Scientist: The target is the protein component of ribonuclease P from Tissierellia, part of the enzyme that trims precursor tRNAs.

Its sequence is: MKKEIRLRKNREFQTVYRRGKNFWNKEFTIFIRPTNKKRARFGVSITKKFGKANKRNLIKRRIKEIIRLNVCDLGLGYEMVILPKKNTLEIDYIELEKSLLRLINCALKKVLN

The starting minibinder, 65 residues long, is: EPRKLTEKEKKEIVSSLKKLLKKVKDKGDREGIEHAIEFVEENSGMGAELYKQWAEHLNRLFGNQ

Predicted starting complex, target first:
Amino acid sequence: MKKEIRLRKNREFQTVYRRGKNFWNKEFTIFIRPTNKKRARFGVSITKKFGKANKRNLIKRRIKEIIRLNVCDLGLGYEMVILPKKNTLEIDYIELEKSLLRLINCALKKVLN
Amino acid sequence: EPRKLTEKEKKEIVSSLKKLLKKVKDKGDREGIEHAIEFVEENSGMGAELYKQWAEHLNRLFGNQ
Repeated sequence: MKKEIRLRKNREFQTVYRRGKNFWNKEFTIFIRPTNKKRARFGVSITKKFGKANKRNLIKRRIKEIIRLNVCDLGLGYEMVILPKKNTLEIDYIELEKSLLRLINCALKKVLN
Repeated sequence: EPRKLTEKEKKEIVSSLKKLLKKVKDKGDREGIEHAIEFVEENSGMGAELYKQWAEHLNRLFGNQ
């Protein structure tokens, strides 16, 4: 169901990194590029320094859920890679959601108009 | 798979970003630079070209304060 909005191949991530702009706040760095398609696509990249695999997977799941509920289906054309910082393990889902969505909205205004 | 940084390149980029941290006072901006350092030190997944571009961008943005 959500796999069509996921960046899956390393080549796709590399394109976002190479052609996108980066933005950040206390919890995240993101890379974002506009596309000429009518859908958003997303990837998550986490350093091993973030923590153990189960902690990294927990944060990936939370980010994917936030994106699923709030960002896809708007008809906007962009691709984004989301890089969480380790302090995301110290805040709850609601604060994580607010932080991520505020950053995405700010970045979209600067990249898409 | 993208080329990895050599150890020399990695040390140069990390040193440059740490020097930048000495100039930058805003906590959020410092955390952004520190996050870039984490990815550069791990030196996997994103590729040498990206790490160089990321560091160059941060240096342009903050290097003249």

What site does it cover?

Colleague: A patch of strands carrying target W24, T29, F31 and L83, bordered by helical Q14, Y17 and R18, loop T47, and lysines including K26, K49 and K85. The binder presents helices 2 and 3 and the loop between them. Every structure and binding outcome here comes from computation, not experiment.

Scientist: The first round tries W54→L in binder helix 3. How does it compare with the template, our best design so far?

Colleague: Predicted affinity decreases. Tryptophan lies against target T29, F31 and L83, whereas the leucine variant cannot be placed reliably. Leucine is probably too small to cover that surface.

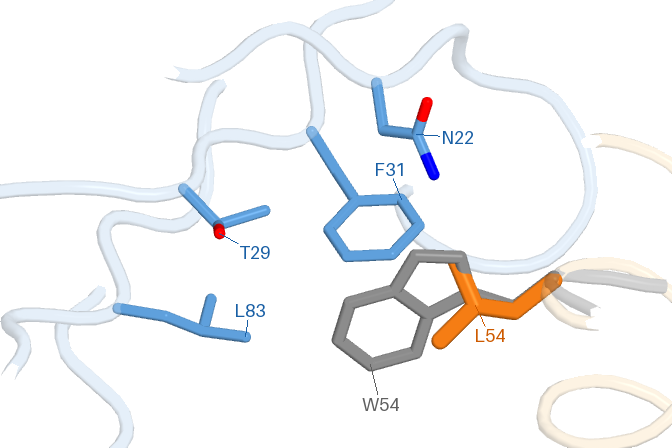
W54→L overlaid on the template near target T29, F31 and L83, with the old side chain gray, the new one orange and target residues blue. The close-ups each come from a single predicted structure, whose polar contacts are dashed; the text follows the consensus of the predictions, so the two can differ.

Scientist: What about G28→N, in helix 2?

Colleague: It ranks higher and becomes the template. Both residues make a backbone hydrogen bond to target W24, so the benefit may be indirect. Binder D29 gains a hydrogen bond to W24, and binder L50 trades target F31 for Q14 and R18. Meanwhile, binder P2 and H57 lose their contacts with target Q14 and N22, respectively.

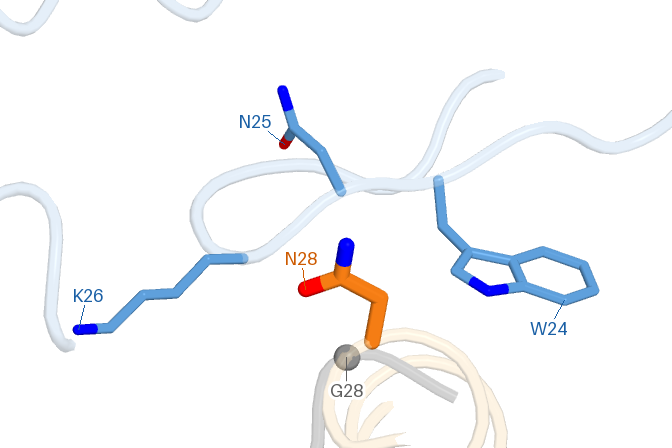
G28→N beside target W24, N25 and K26.

Scientist: And E38→Q, further along that helix?

Colleague: It is predicted to bind much more weakly. The glutamate only grazes target T47 and K49, yet with glutamine the pose becomes uncertain. Those contacts hardly explain the loss, though negative charge may help near so many lysines.

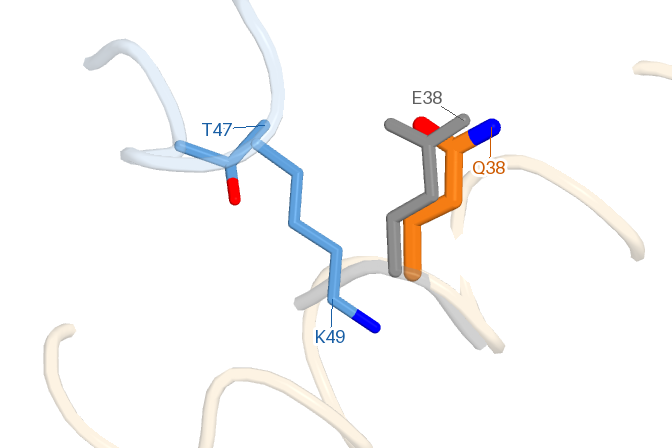
E38→Q near target T47 and K49.

Scientist: Next door, what does F39→R do?

Colleague: Predicted affinity decreases sharply. Phenylalanine rests on target T47 and L83, and no dependable pose emerges with arginine. Burying a charge against that largely nonpolar patch is likely costly.

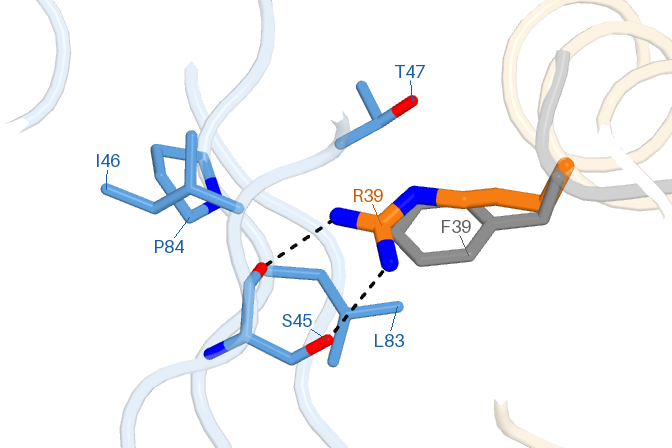
F39→R with target S45, I46, T47, L83 and P84.

Scientist: How does H35→E, also in helix 2, fare?

Colleague: It ranks far lower. Histidine hydrogen-bonds to target T29 and touches L83 and K85, while the glutamate variant has no clear placement. A nearby lysine apparently isn't enough to make an acid suit this spot.

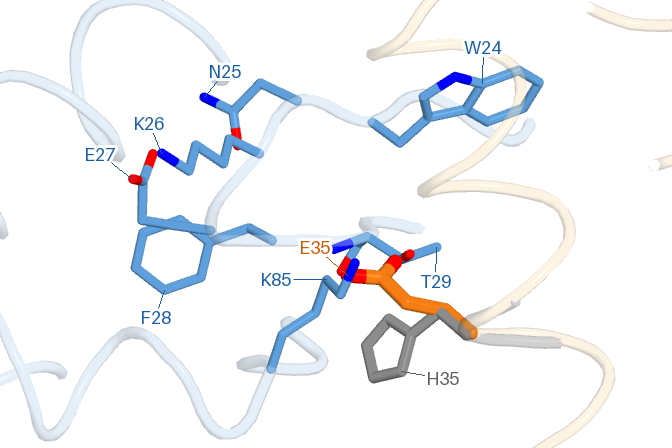
H35→E overlaid on the template near target F28, T29 and K85.

Scientist: Suppose a round combines E31→Q + W54→L?

Colleague: The pair badly underperforms in silico. In the template, binder E31 in helix 2 touches target K26 and makes a backbone hydrogen bond to K85, while binder W54 covers target F31 and L83. The variant's pose is unresolved. W54→L is unfavorable alone in the starting design, but the share due to E31→Q is unknown.

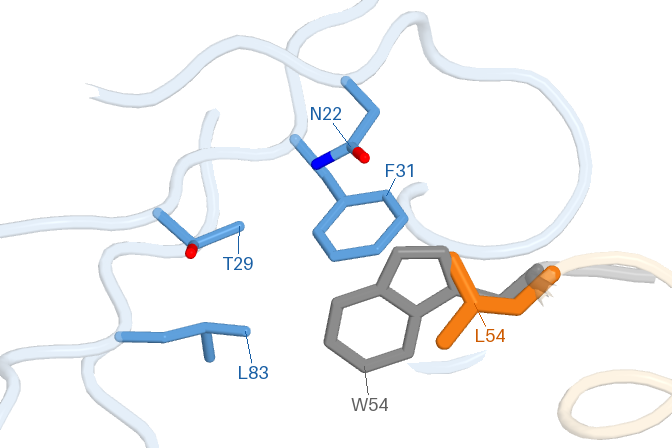
W54→L overlaid on the template beside target N22, T29, F31 and L83.

Scientist: And E31→Y + L50→V?

Colleague: Predicted affinity increases greatly, and both replacements join the template. Tyrosine gives up the bond to target K85 and lies against N25 and K26, plausibly offering them a broad ring surface. In helix 3, the smaller valine keeps target Y17 and R18 but leaves Q14. Binder K27 also loses a close, presumably repulsive approach to target K26, although hydrogen bonds from binder D29 and M46 disappear. This round cannot divide the credit.

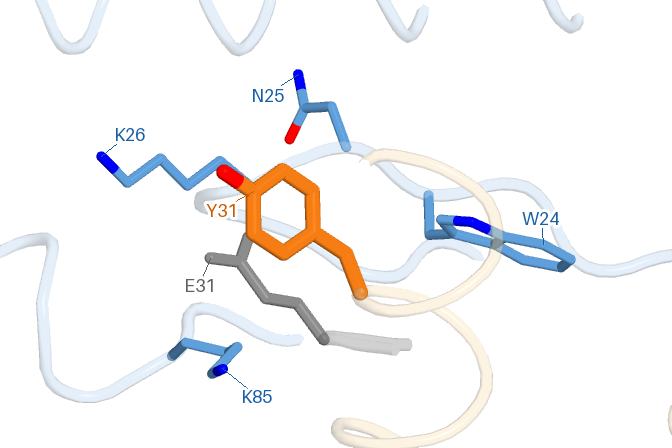
E31→Y among target W24, N25, K26 and K85.

Scientist: What happens with G45→I, in the binder's connecting loop?

Colleague: It outperforms the template in silico and is carried forward. The backbone hydrogen bond to target Q14 survives, and the new side chain reaches Y17 and T47, probably filling space that glycine leaves empty. Binder E42 also gains a hydrogen bond to target T47 and contact with K49.

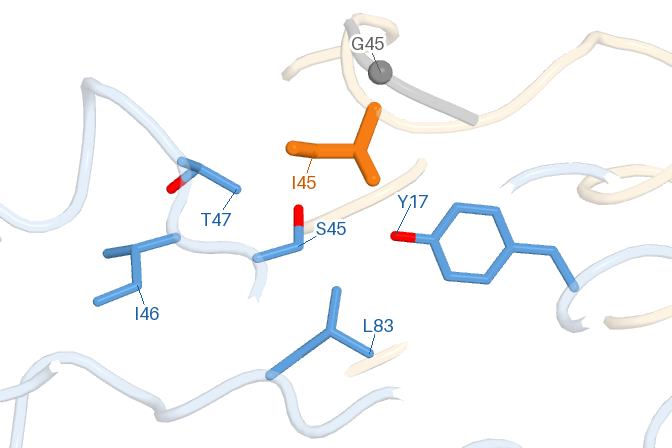
G45→I near target Y17, I46 and T47.

Scientist: What of E38→L + N43→H?

Colleague: That combination is computed to be strongly unfavorable. Binder position 38 merely brushes target K85 either way, and loop position 43 has no lasting contact before or after. Binder E42 loses its hydrogen bond to target T47, while binder H35 picks up target F28. These small shifts leave the drop largely unexplained, though the charge at 38 is again removed.

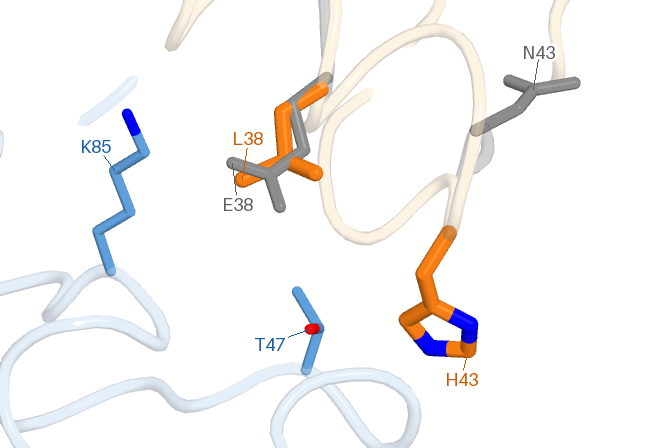
E38→L + N43→H with target T47 and K85.

Scientist: How about G32→S, in helix 2?

Colleague: It ranks lower. Serine presses on target W24, which glycine only skims, but binder N28 loses its backbone hydrogen bond to that residue. Binder Y31 also leaves target N25, and binder E42 loses its bond to target T47. Despite some new contacts elsewhere, the added bulk seems to unsettle the helix's fit.

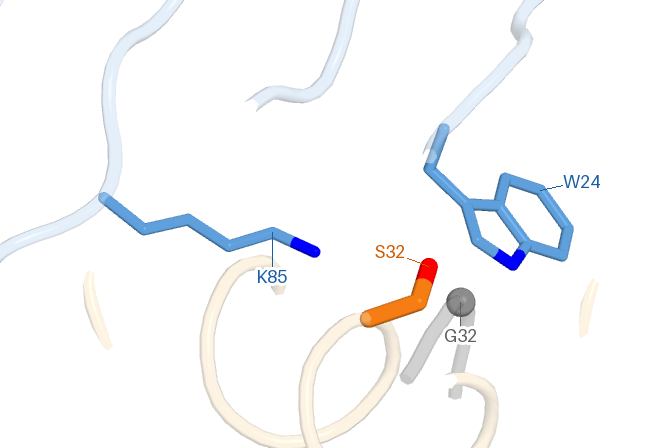
G32→S beside target W24 and K85.

Scientist: What does Y31→E show?

Colleague: Predicted affinity decreases steeply. Glutamate forms a salt bridge with target K85, but the ring's contacts with N25 and K26 vanish, and binder E42 stops resting on target K49. Because binder V50 stays, this isolates the tyrosine's value: its packing appears to be worth more than the charge pair.

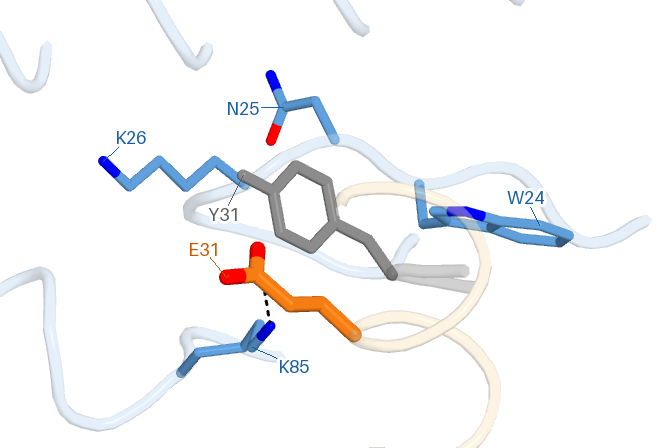
Y31→E among target W24, N25, K26 and K85.

Scientist: And E42→H + W54→F?

Colleague: This variant ranks far below the template. There, binder E42 in helix 2 hydrogen-bonds to target T47 and the backbone of K49, while binder W54 hydrogen-bonds to target N22 and covers T29 and F31. No trustworthy pose remains. Histidine lacks the negative charge and phenylalanine the ring NH, so either could contribute.

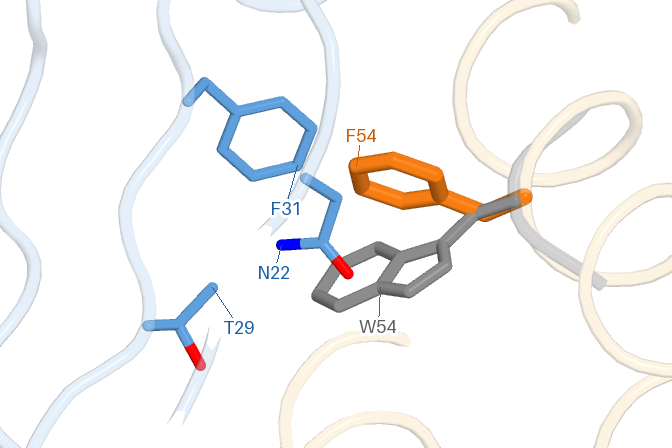
W54→F overlaid on the template near target N22, T29 and F31.

Scientist: Where does D29→E, in helix 2, land?

Colleague: It ranks about level, so the template stays. Either acid sits at the fringe of target W24, which may be why length matters little. Binder E42 loses its packing against target K49 without evident cost.

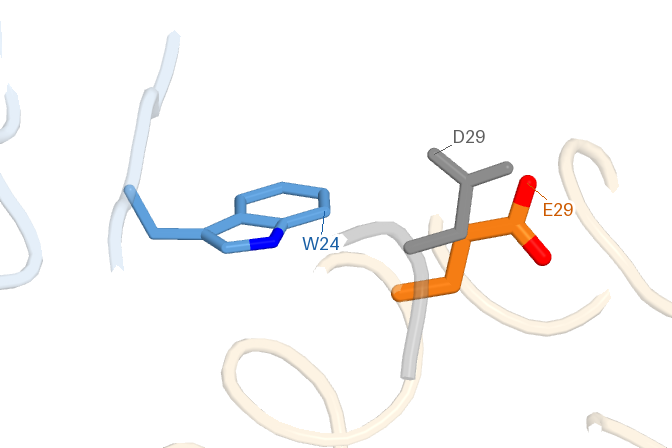
D29→E beside target W24.

Scientist: What comes of G32→I + E42→S?

Colleague: The pair is predicted to bind far more weakly. The binder adopts a different pose, with isoleucine against target L74 instead of near W24, and serine keeps none of glutamate's contacts with target T47 and K49. Crowding at 32 and lost hydrogen bonds at 42 are both plausible causes.

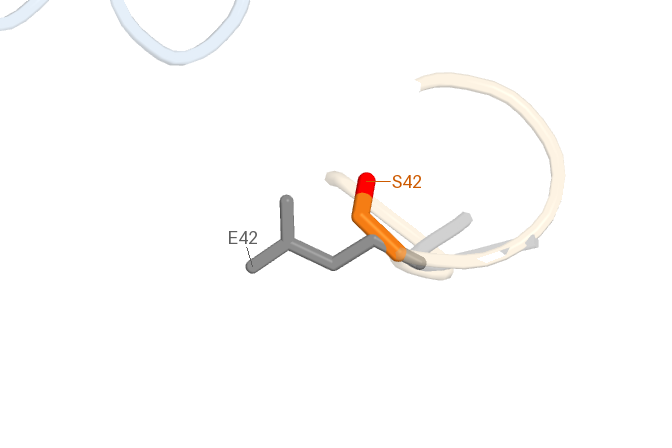
E42→S, with the template binder laid onto the variant's pose.

Scientist: And H35→L + V50→Y?

Colleague: Together they underperform heavily in silico. The template's histidine bonds to target T29 and touches K85, and its valine sits against target Y17 and R18. The variant cannot be positioned with confidence. Leucine's side chain makes no hydrogen bonds and tyrosine may be too bulky, but their effects aren't separated.

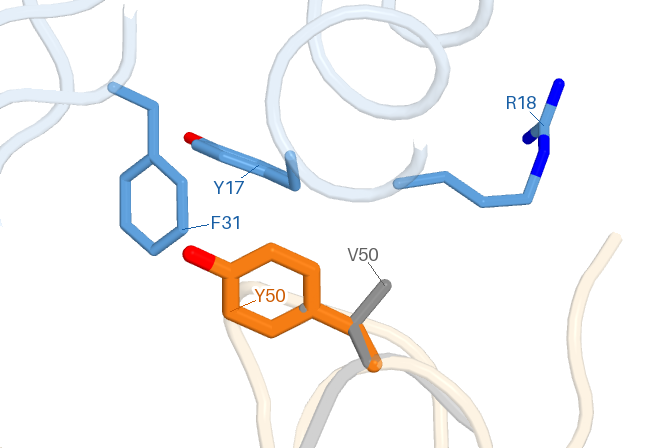
V50→Y overlaid on the template near target Y17, R18 and F31.

Scientist: What about reversing a charge with D29→K?

Colleague: Predicted affinity is essentially unchanged, and the template keeps aspartate. Lysine likewise scarcely reaches target W24, suggesting that charge matters little here. Binder H35 switches its hydrogen bond from target T29 to the backbone of N25.

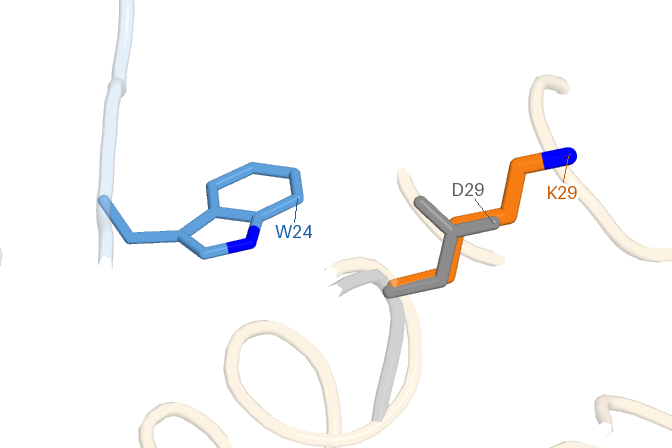
D29→K beside target W24.

Scientist: How does I45→L compare?

Colleague: It ranks about the same, so isoleucine stays. Leucine retains the backbone bond to target Q14 and the contact with T47, but loses Y17. Binder E38 takes over from E42 in hydrogen-bonding to target T47, among other shifts that may balance out.

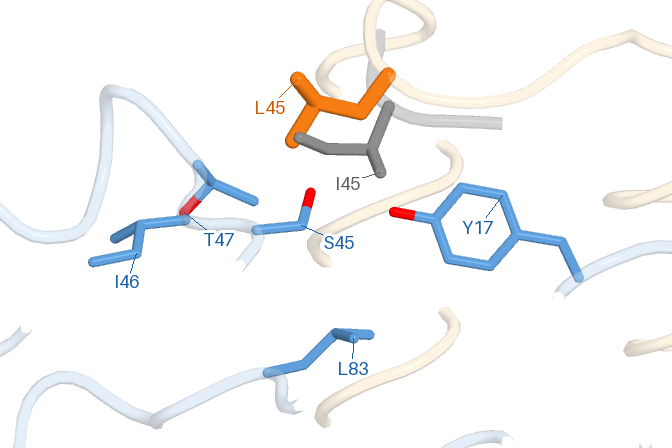
I45→L near target Y17, I46 and T47.

Scientist: And E42→Q + V50→D?

Colleague: These replacements are computed to be highly unfavorable. The template holds target T47 and K49 through E42, and target Y17 and R18 through V50, whereas the variant has no convincing pose. Glutamine removes a charge near lysine, and aspartate puts one against an aromatic ring. Either might be responsible.

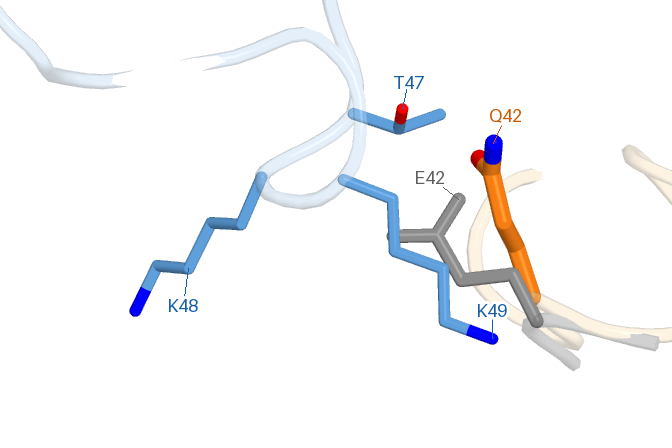
E42→Q overlaid on the template near target T47, K48 and K49.

Scientist: Which design ranks highest overall?

Colleague: The one carrying G28→N + E31→Y + G45→I + L50→V. It is predicted to bind far more tightly than the start, with a confidently modelled interface.

Its sequence is: EPRKLTEKEKKEIVSSLKKLLKKVKDKNDRYGIEHAIEFVEENSIMGAEVYKQWAEHLNRLFGNQ

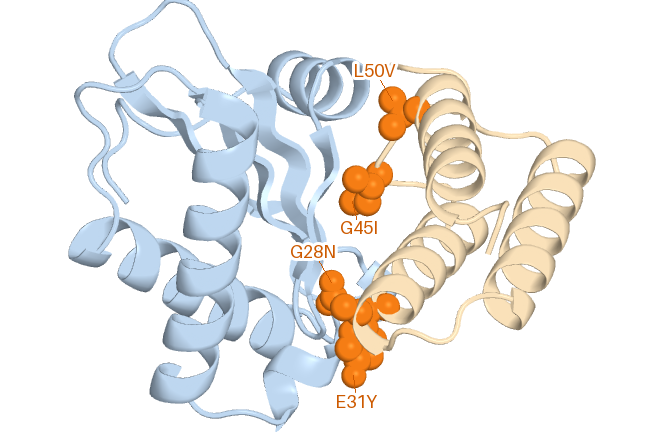
The final complex, with the target pale blue, the binder pale orange and side chains that differ from the start as orange spheres.

Scientist: So what does this target want from a binder?

Colleague: The predictions favor aromatic rings across the site: binder Y31 on target N25 and K26, binder F39 on target T47 and L83, and binder W54 over target N22, T29 and F31. They also favor histidine at 35 near target T29, asparagine over glycine at 28, and isoleucine or leucine at 45 against target T47. Glutamate at 38 is preferred despite its sparse contacts.

Binder E42, bonding to target T47 and K49, and V50, against target Y17 and R18, look worth keeping, though both are changed only in pairs. Binder L58 and F62 cover target W24 but are untested, while position 29 tolerates either charge.

The predictions argue against enlarging binder G32, shrinking W54, neutralizing E38, putting arginine at 39, or trading the rings at 31 and 35 for acids just because target lysines are close.